The target is a cupin type-2 domain-containing protein from Clostridia, possibly a single domain of it: MGIKILHVDRDYVRIPLVPGGDARAVVWPGMGGKNASLHYVVMKPGQENVPHVHKMSEDIIYVIQGQGVAVDLDQGTEHPFTKGSVIYVPPGIQHTVKATGTEDYIVVGTLAPADTEMYLKAGIKW

The starting binder is a nanobody of 114 residues: DVQLQESGGGLVQAGGSLRLSCAASGSLSSFTIVGWWRQAPGKEREFVARIFRDGSTDLADSVKGRFTISIDSAENTLALQMNRLKPEDTAVYYCFAYRRRLYWGQGTQVTVSS

Co-folded model of the target and the binder:
């Protein structure tokens, strides 16, 4: 497979990570992403994603815009972040992320390795 | 503002049982997750058991098969049934609830003697 140029507004499948929000898988198993996935996520102020866990994957999230709080539901801790922050979630940590402030929360997140079960649970086939 | 109050802790011999209860000032069904943490002396707080809004449950590997978590809707209480207790279960147990932020009580001490 050669170099691919993808675009978050064109080359994605939608995943149900944010109720009422917008979560897009851009690099994922269905297009040939084997060792990692990459997701583009937009949440409006006050939105949060569904509490979830990636049993075998590191979750690395770069905050392009906005601010919020990452919640560790295993240790009961809250971790505020802003534009330019990187959120690192180890494998197996139940967590959620909520958007705060007045700007849209916009991030790029990667899972290493890709979490195939997430797509299967969403009914996504490839 | 949500208030949580734990009860039911105490001293019990190894192999015994205890039932913890947690009363909430708001409806427990309104939270995304309700559950229990514990913290043993010198250790970080750790997850024990939780119930998600859809009724599914999750338990820490160390307590699977021995502990059961439930909600009594009529009493609006969260319960943790702890069976076959071991000295390593000795800790302060905290009820927690999550809805946009974390809430937790002051904890109840459970001590398991050998």
């Amino acid at each position: 497979m050669g170099i691919k140029i993808l675009h978050v507004d064109r080359d994605y499948v939608r995943i149900p990570l944010v109720p009422g929000g917008d979560a897009r898988a851009v690099v994922w198993p269905g297009m040939g992403g084997k060792n990692a996935s990459l997701h583009y996520v937009v949440m409006k102020p006050g939105q949060e994603n569904v509490p979830h866990v990636h049993k075998m994957s590191e979750d690395i999230i770069y905050v392009i815009q906005g601010q919020g709080v990452a919640v560790d539901l295993d240790q009961g801790t809250e971790h505020p972040f802003t534009k330019g922050s990187v959120i690192y979630v180890p494998p197996g940590i139940q967590h959620t992320v909520k958007a705060t402030g007045t700007e849209d929360y916009i991030v790029v997140g990667t899972l290493a390795p890709a979490d195939t079960e997430m797509y299967l649970k969403a009914g996504i086939k490839w | 503002d949500v208030q949580l109050q734990e009860s039911g802790g105490g001293l019990v011999q190894a192999g015994g049982s205890l039932r913890l209860s947690c009363a909430a000032s708001g409806s427990l069904s309104s939270f995304t997750i309700v559950g229990w943490w514990r913290q043993a002396p010198g250790k970080e707080r750790e997850f024990v058991a939780r119930i998600f809004r859809d009724g599914s449950t999750d338990l820490a590997d160390s307590v699977k098969g021995r502990f059961t978590i439930s909600i009594d809707s009529a009493e609006n209480t969260l319960a943790l049934q702890m069976n076959r207790l071991k000295p390593e279960d000795t800790a302060v147990y905290y009820c927690f609830a999550y809805r946009r932020r974390l809430y937790w009580g002051q904890g109840t001490q459970v001590t398991v003697s050998s």

The site combines target loop residues, including E48, P51, L73, D74 and Q94, with strand residues such as V71, G76, T96 and K98. The nanobody meets it with all three CDR loops and part of its framework. Numbering runs sequentially along each chain, without an antibody scheme. Every structure and binding effect here is inferred by computation, and none has been observed in an experiment. Each candidate is compared with the parent, the best design up to that point.

Is predicted binding diminished in the candidate carrying T32P and D58Y? Yes, greatly. In the parent, T32 of CDR1 rests against target P51, and D58 of CDR2 grazes target Q94. Proline restricts the backbone, while tyrosine replaces a small acid with a large ring. The candidate has no reliable pose, so neither mutation can be singled out, and both are set aside.

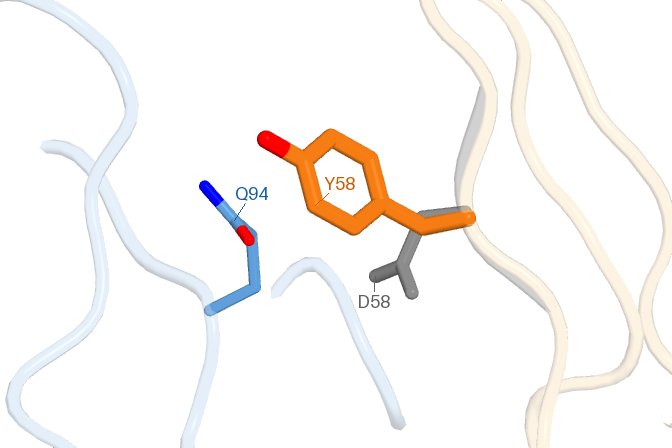
D58Y near target Q94, with the candidate laid onto the parent's pose, the old side chain in gray, the new one in orange and target residues in blue. Each close-up shows one of several predicted models, with close polar atoms joined by dashes; a bond that most other predictions lack is treated as absent in the text.

Tell me whether R100S with L102M, both in CDR3, affects how the binder holds the target. It seems to: predicted binding weakens. R100 lies against target G46 and hydrogen-bonds to its backbone, whereas the short serine keeps only the backbone bond to target K98. M102 still touches target G76 and T77, but gives up leucine's contact with V71 and backbone bond to E78. Either mutation could contribute, and the parent stays.

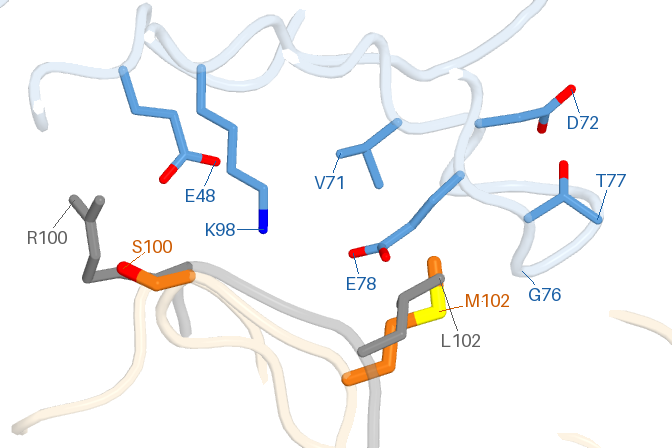
L102M and R100S with target E48, V71, G76, T77, E78 and K98.

Is it true that Y98R would leave binding unaffected? No, computed binding would drop sharply. Y98, in CDR3, lays its ring against target V71, L73 and T96 and hydrogen-bonds to E48. Arginine could in principle pair with that glutamate, yet no dependable pose emerges. A flexible, charged chain is probably a poor substitute for a ring on this largely nonpolar patch, and tyrosine is kept.

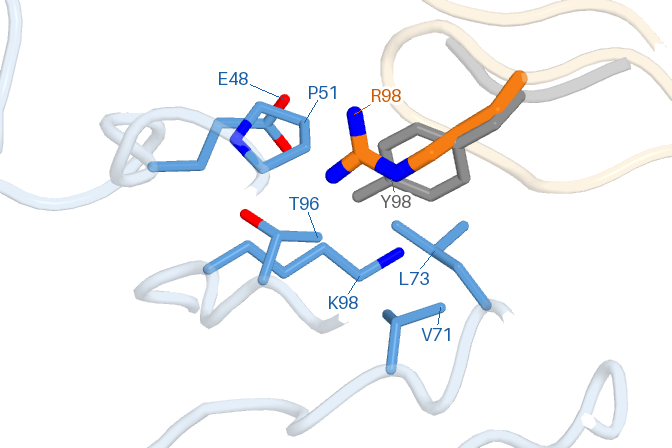
Y98R laid onto the parent's pose, near target E48, V71, L73 and T96.

Does I33V improve complementarity at the interface? No, predicted binding worsens. I33, in CDR1, touches both P51 and L73 of the target. Valine is one carbon shorter and may bridge them less well, though the pose is too uncertain to confirm this. The parent is unchanged.

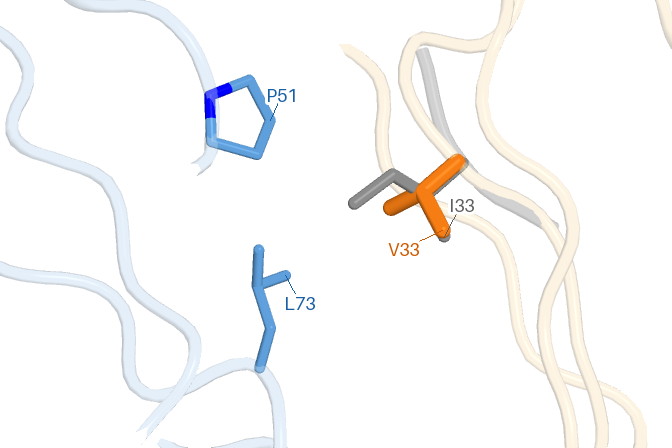
I33V beside target P51 and L73.

Is modelled binding diminished when I33V is combined with L102M? Yes, diminished. V33 leaves target P51 and only brushes L73. M102 lies along target G76, T77 and E78, without leucine's V71 contact or backbone bond to E78. Framework R45 also loses its hydrogen bonds to the backbone of target Q75 and G76. The interface appears to loosen in several places, and the pair is dropped.

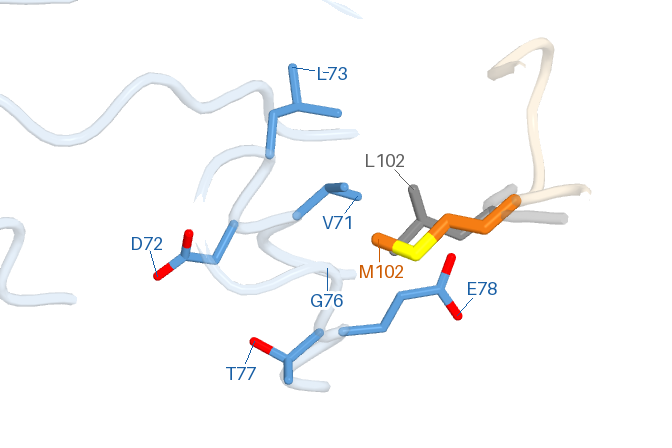
L102M among target V71, L73, G76, T77 and E78.

Tell me whether I33V, R50H and D58Y together affect binding. They seem to: predicted binding improves. In CDR2, H50 gives up arginine's salt bridge with target D74 but keeps the hydrogen bond to the L73 backbone, settles against L73 and hydrogen-bonds to Q94. Y58 covers target V53 and Q94, where aspartate hardly reached. V33 retains P51, and the binder's F47 and F52 gain contact with target Q94 and P51, respectively.

Rings gathered around Q94 plausibly outweigh the lost charge pair, although no single mutation can take the credit. All three are carried into the new parent.

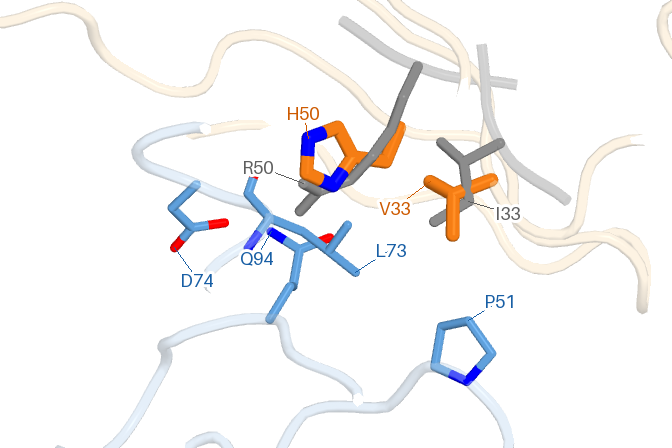
R50H and I33V with target P51, L73, D74 and Q94.

Is it true that R100D would make no difference to binding? No, binding is expected to fall steeply. In this parent, R100 forms a salt bridge with target E48 as well as engaging G46. Aspartate loses both, keeping only the backbone bond to target K98. It also brings a negative charge near E48, so repulsion is a likely cause. Arginine stays.

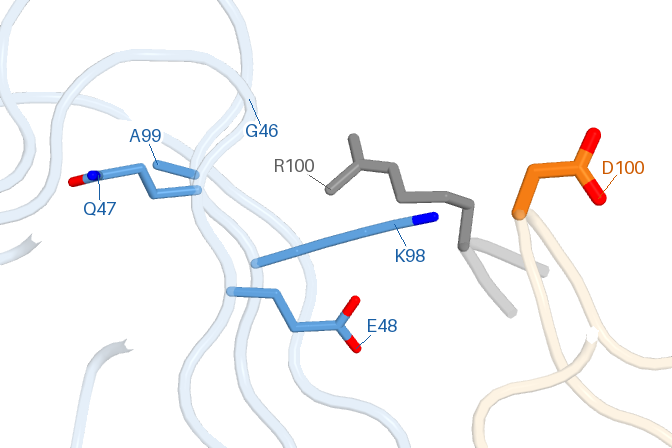
R100D near target G46, E48 and K98.

Does H50I give a better fit to the target? No, computed binding becomes much worse, and the binder finds no trustworthy pose. Histidine both touches and hydrogen-bonds to target L73 and Q94. Isoleucine offers nonpolar surface, but its side chain cannot hydrogen-bond, as histidine and arginine both do here. That may be the missing ingredient, and H50 is retained.

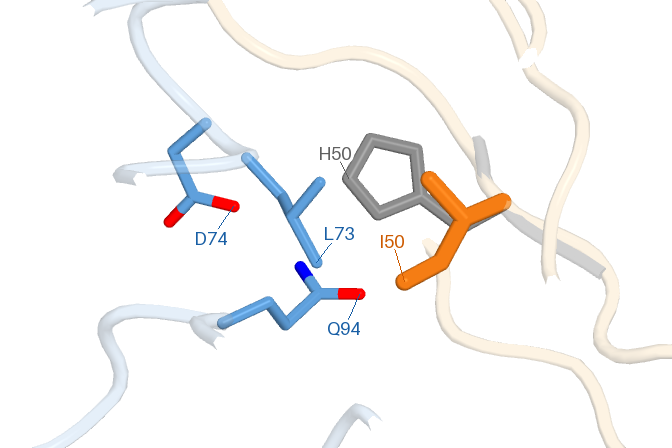
H50I laid onto the parent's pose, beside target L73, D74 and Q94.

Is predicted binding diminished by the CDR3 mutations F96W, R100K and R101K? Yes, severely. In the parent, F96 only skims target L73, R101 skims E78 and K98, and R100 engages G46 and E48. The lysines preserve charge but alter hydrogen-bonding geometry, and tryptophan needs more room. Without a credible pose these effects cannot be separated, and none of the mutations is kept.

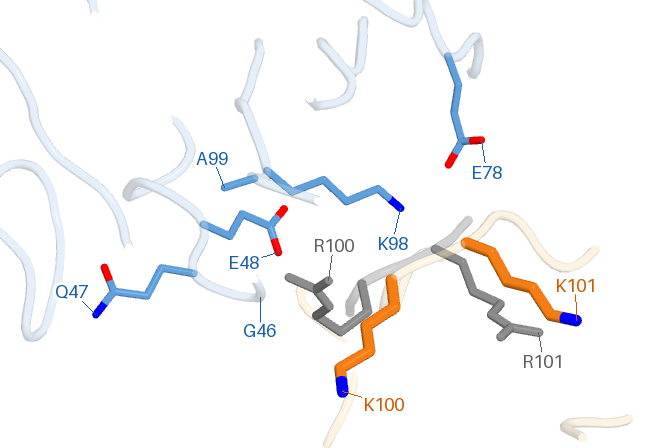
R100K and R101K near target G46, E48, E78 and K98.

Tell me whether R100S on its own affects binding. It doesn't appear to: the prediction is about the same. Serine loses target G46 and the salt bridge, but hydrogen-bonds to E48 and preserves the backbone bond to K98. A positive charge therefore seems dispensable in this parent, which supports the idea that aspartate's trouble is its negative charge. With no clear gain, R100 remains.

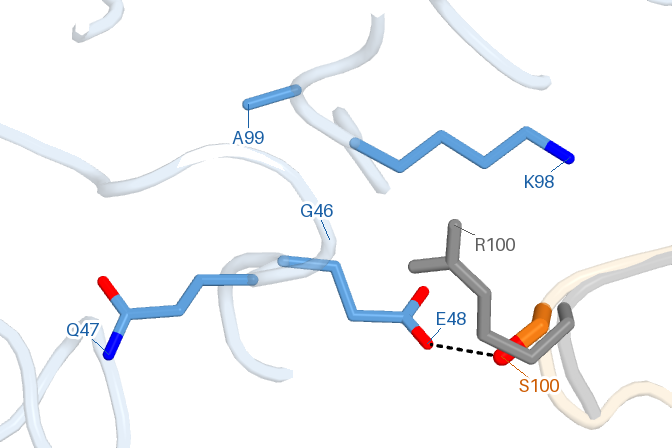
R100S near target G46, E48 and K98.

Is it true that T32P with R53A would leave binding as it is? No, modelled binding would rise substantially. P32 sits against target P51 just as threonine does, and position 53, in CDR2, has no lasting target contact as either arginine or alanine. Elsewhere, F52 gains target V53 and framework W37 lies against D74 and Q75, while W37 and R45 lose some hydrogen bonds.

The mutated residues' own contacts do not explain the gain. Proline may steady CDR1, or removing arginine may help CDR2 settle. Both mutations enter the parent, even though T32P was earlier part of a losing pair.

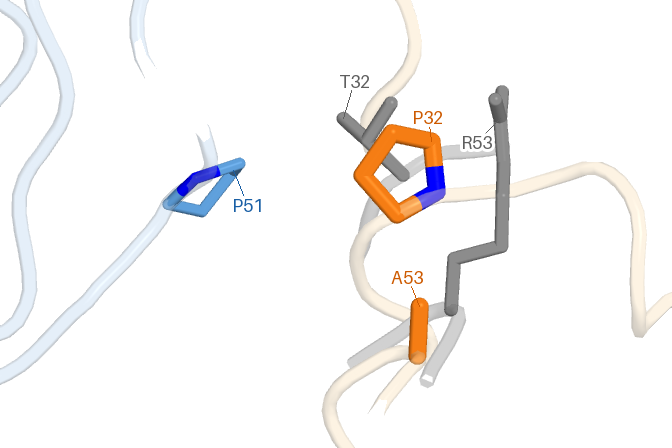
T32P and R53A, with target P51.

Does Y98L improve complementarity with the target? No, predicted binding is far worse, with no convincing pose. Tyrosine now spans target P51, L73 and T96 while hydrogen-bonding to E48. Leucine is nonpolar but lacks both the broad ring and the hydroxyl. Together with Y98R, this suggests that neither polarity nor hydrophobicity alone is enough, and Y98 stays.

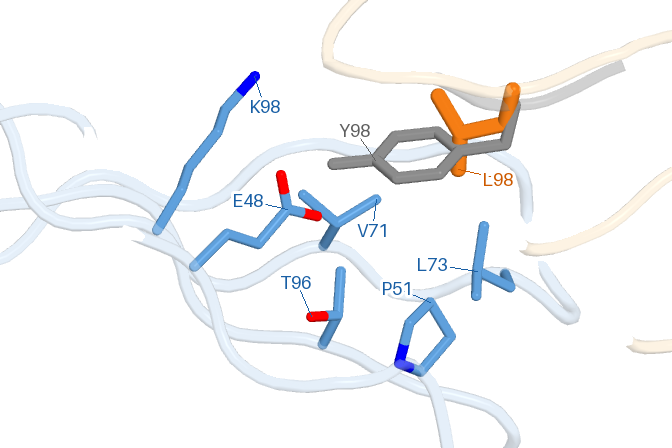
Y98L laid onto the parent's pose, near target E48, P51, L73 and T96.

Is computed binding diminished in the F52S candidate? Yes, markedly. The ring of F52, in CDR2, covers target P51, H52, V53 and Q94. Serine replaces all of this with a hydrogen bond to Q94, and the binder's D54 loses its salt bridge with target K121. A small polar group apparently cannot make up for so much lost surface, so phenylalanine is kept.

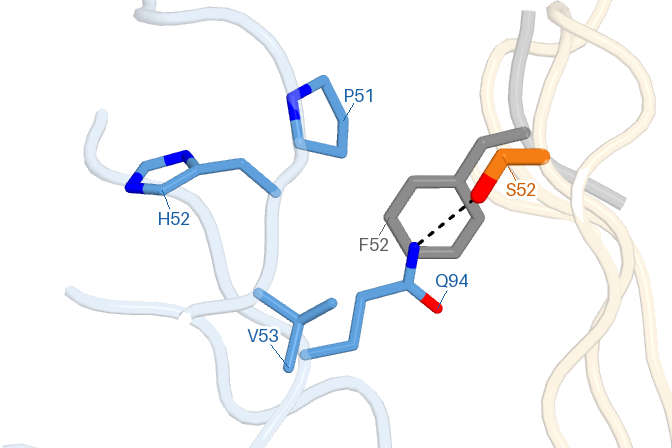
F52S with target P51, H52, V53 and Q94.

Tell me whether L102M alone affects how the binder binds. It seems to: predicted binding improves. Leucine and methionine both rest on target G76, so the contacts do not account for the difference. An unbranched, flexible chain may fit better over the glycine. The mutation appeared in two losing combinations on the starting design, but here it is isolated, and it joins the parent.

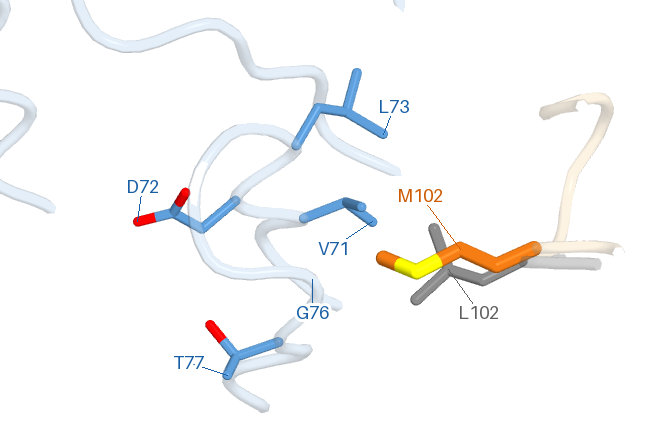
L102M beside target V71, L73, G76 and T77.

Is it true that P32M, Y58D and M102F would leave binding unaffected? No, binding is predicted to drop a long way. M32 reaches target E48 as well as P51, and F102 adds V71 and L73 to its G76 contact. D58, however, hydrogen-bonds to target Q94 while abandoning V53. F52 also comes away from target H52 and V53, and F47 from Q94. Losses around CDR2 may outweigh the additions, though the blame cannot be assigned to one mutation. The parent stands.

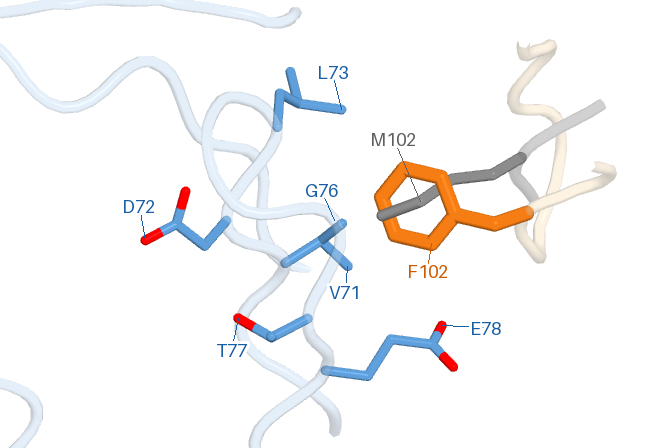
M102F among target V71, L73, G76 and T77.

Does F52S with Y58F make the surfaces more complementary? No, modelled binding worsens greatly, and no pose is well supported. Y58F keeps a ring at the position facing target V53 and Q94, removing only the hydroxyl, while F52S strips away the neighbouring ring. Since F52S is already very costly alone, it could explain the result, leaving the effect of Y58F unknown. Neither is adopted.

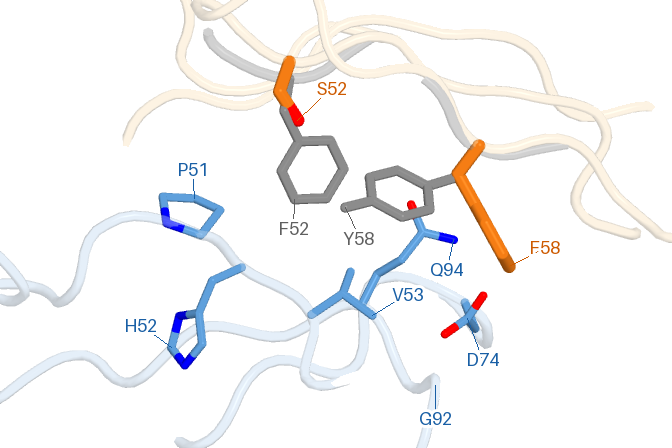
F52S and Y58F laid onto the parent's pose, near target P51, H52, V53 and Q94.

The best design overall carries T32P, I33V, R50H, R53A, D58Y and L102M. It has a confidently modelled interface and is predicted to bind far better than the start.

Its sequence is: DVQLQESGGGLVQAGGSLRLSCAASGSLSSFPVVGWWRQAPGKEREFVAHIFADGSTYLADSVKGRFTISIDSAENTLALQMNRLKPEDTAVYYCFAYRRRMYWGQGTQVTVSS

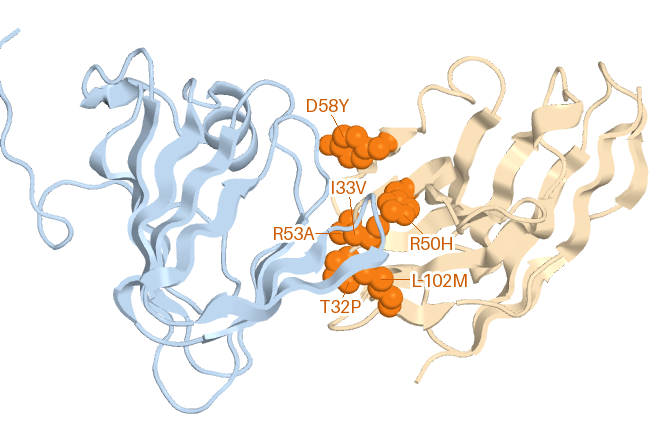
The final complex, with the target in pale blue, the binder in pale orange and side chains that differ from the start as orange spheres.

For this target, the predictions favor a binder that presents rings. The clearest cases are Y98, which covers target P51, V71, L73 and T96 while hydrogen-bonding to E48, and F52, which spans target P51 to V53 and Q94. Around Q94 they also favor a hydrogen-bonding histidine at binder position 50, accompanied by Y58 and framework F47. Framework W37 covers target L73 to G76, and a flexible methionine at 102 suits G76. P32 and V33 meet target P51 and are favored, like A53, as parts of combinations.

Charge pairs seem less decisive: D54 pairs with target K121, but the salt bridge to D74 can be given up, and position 100 accepts serine about as well as arginine in the one direct comparison. The predictions argue against an acid at 100 near target E48, a purely nonpolar side chain such as isoleucine at 50, and giving up the ring at 52 or 98.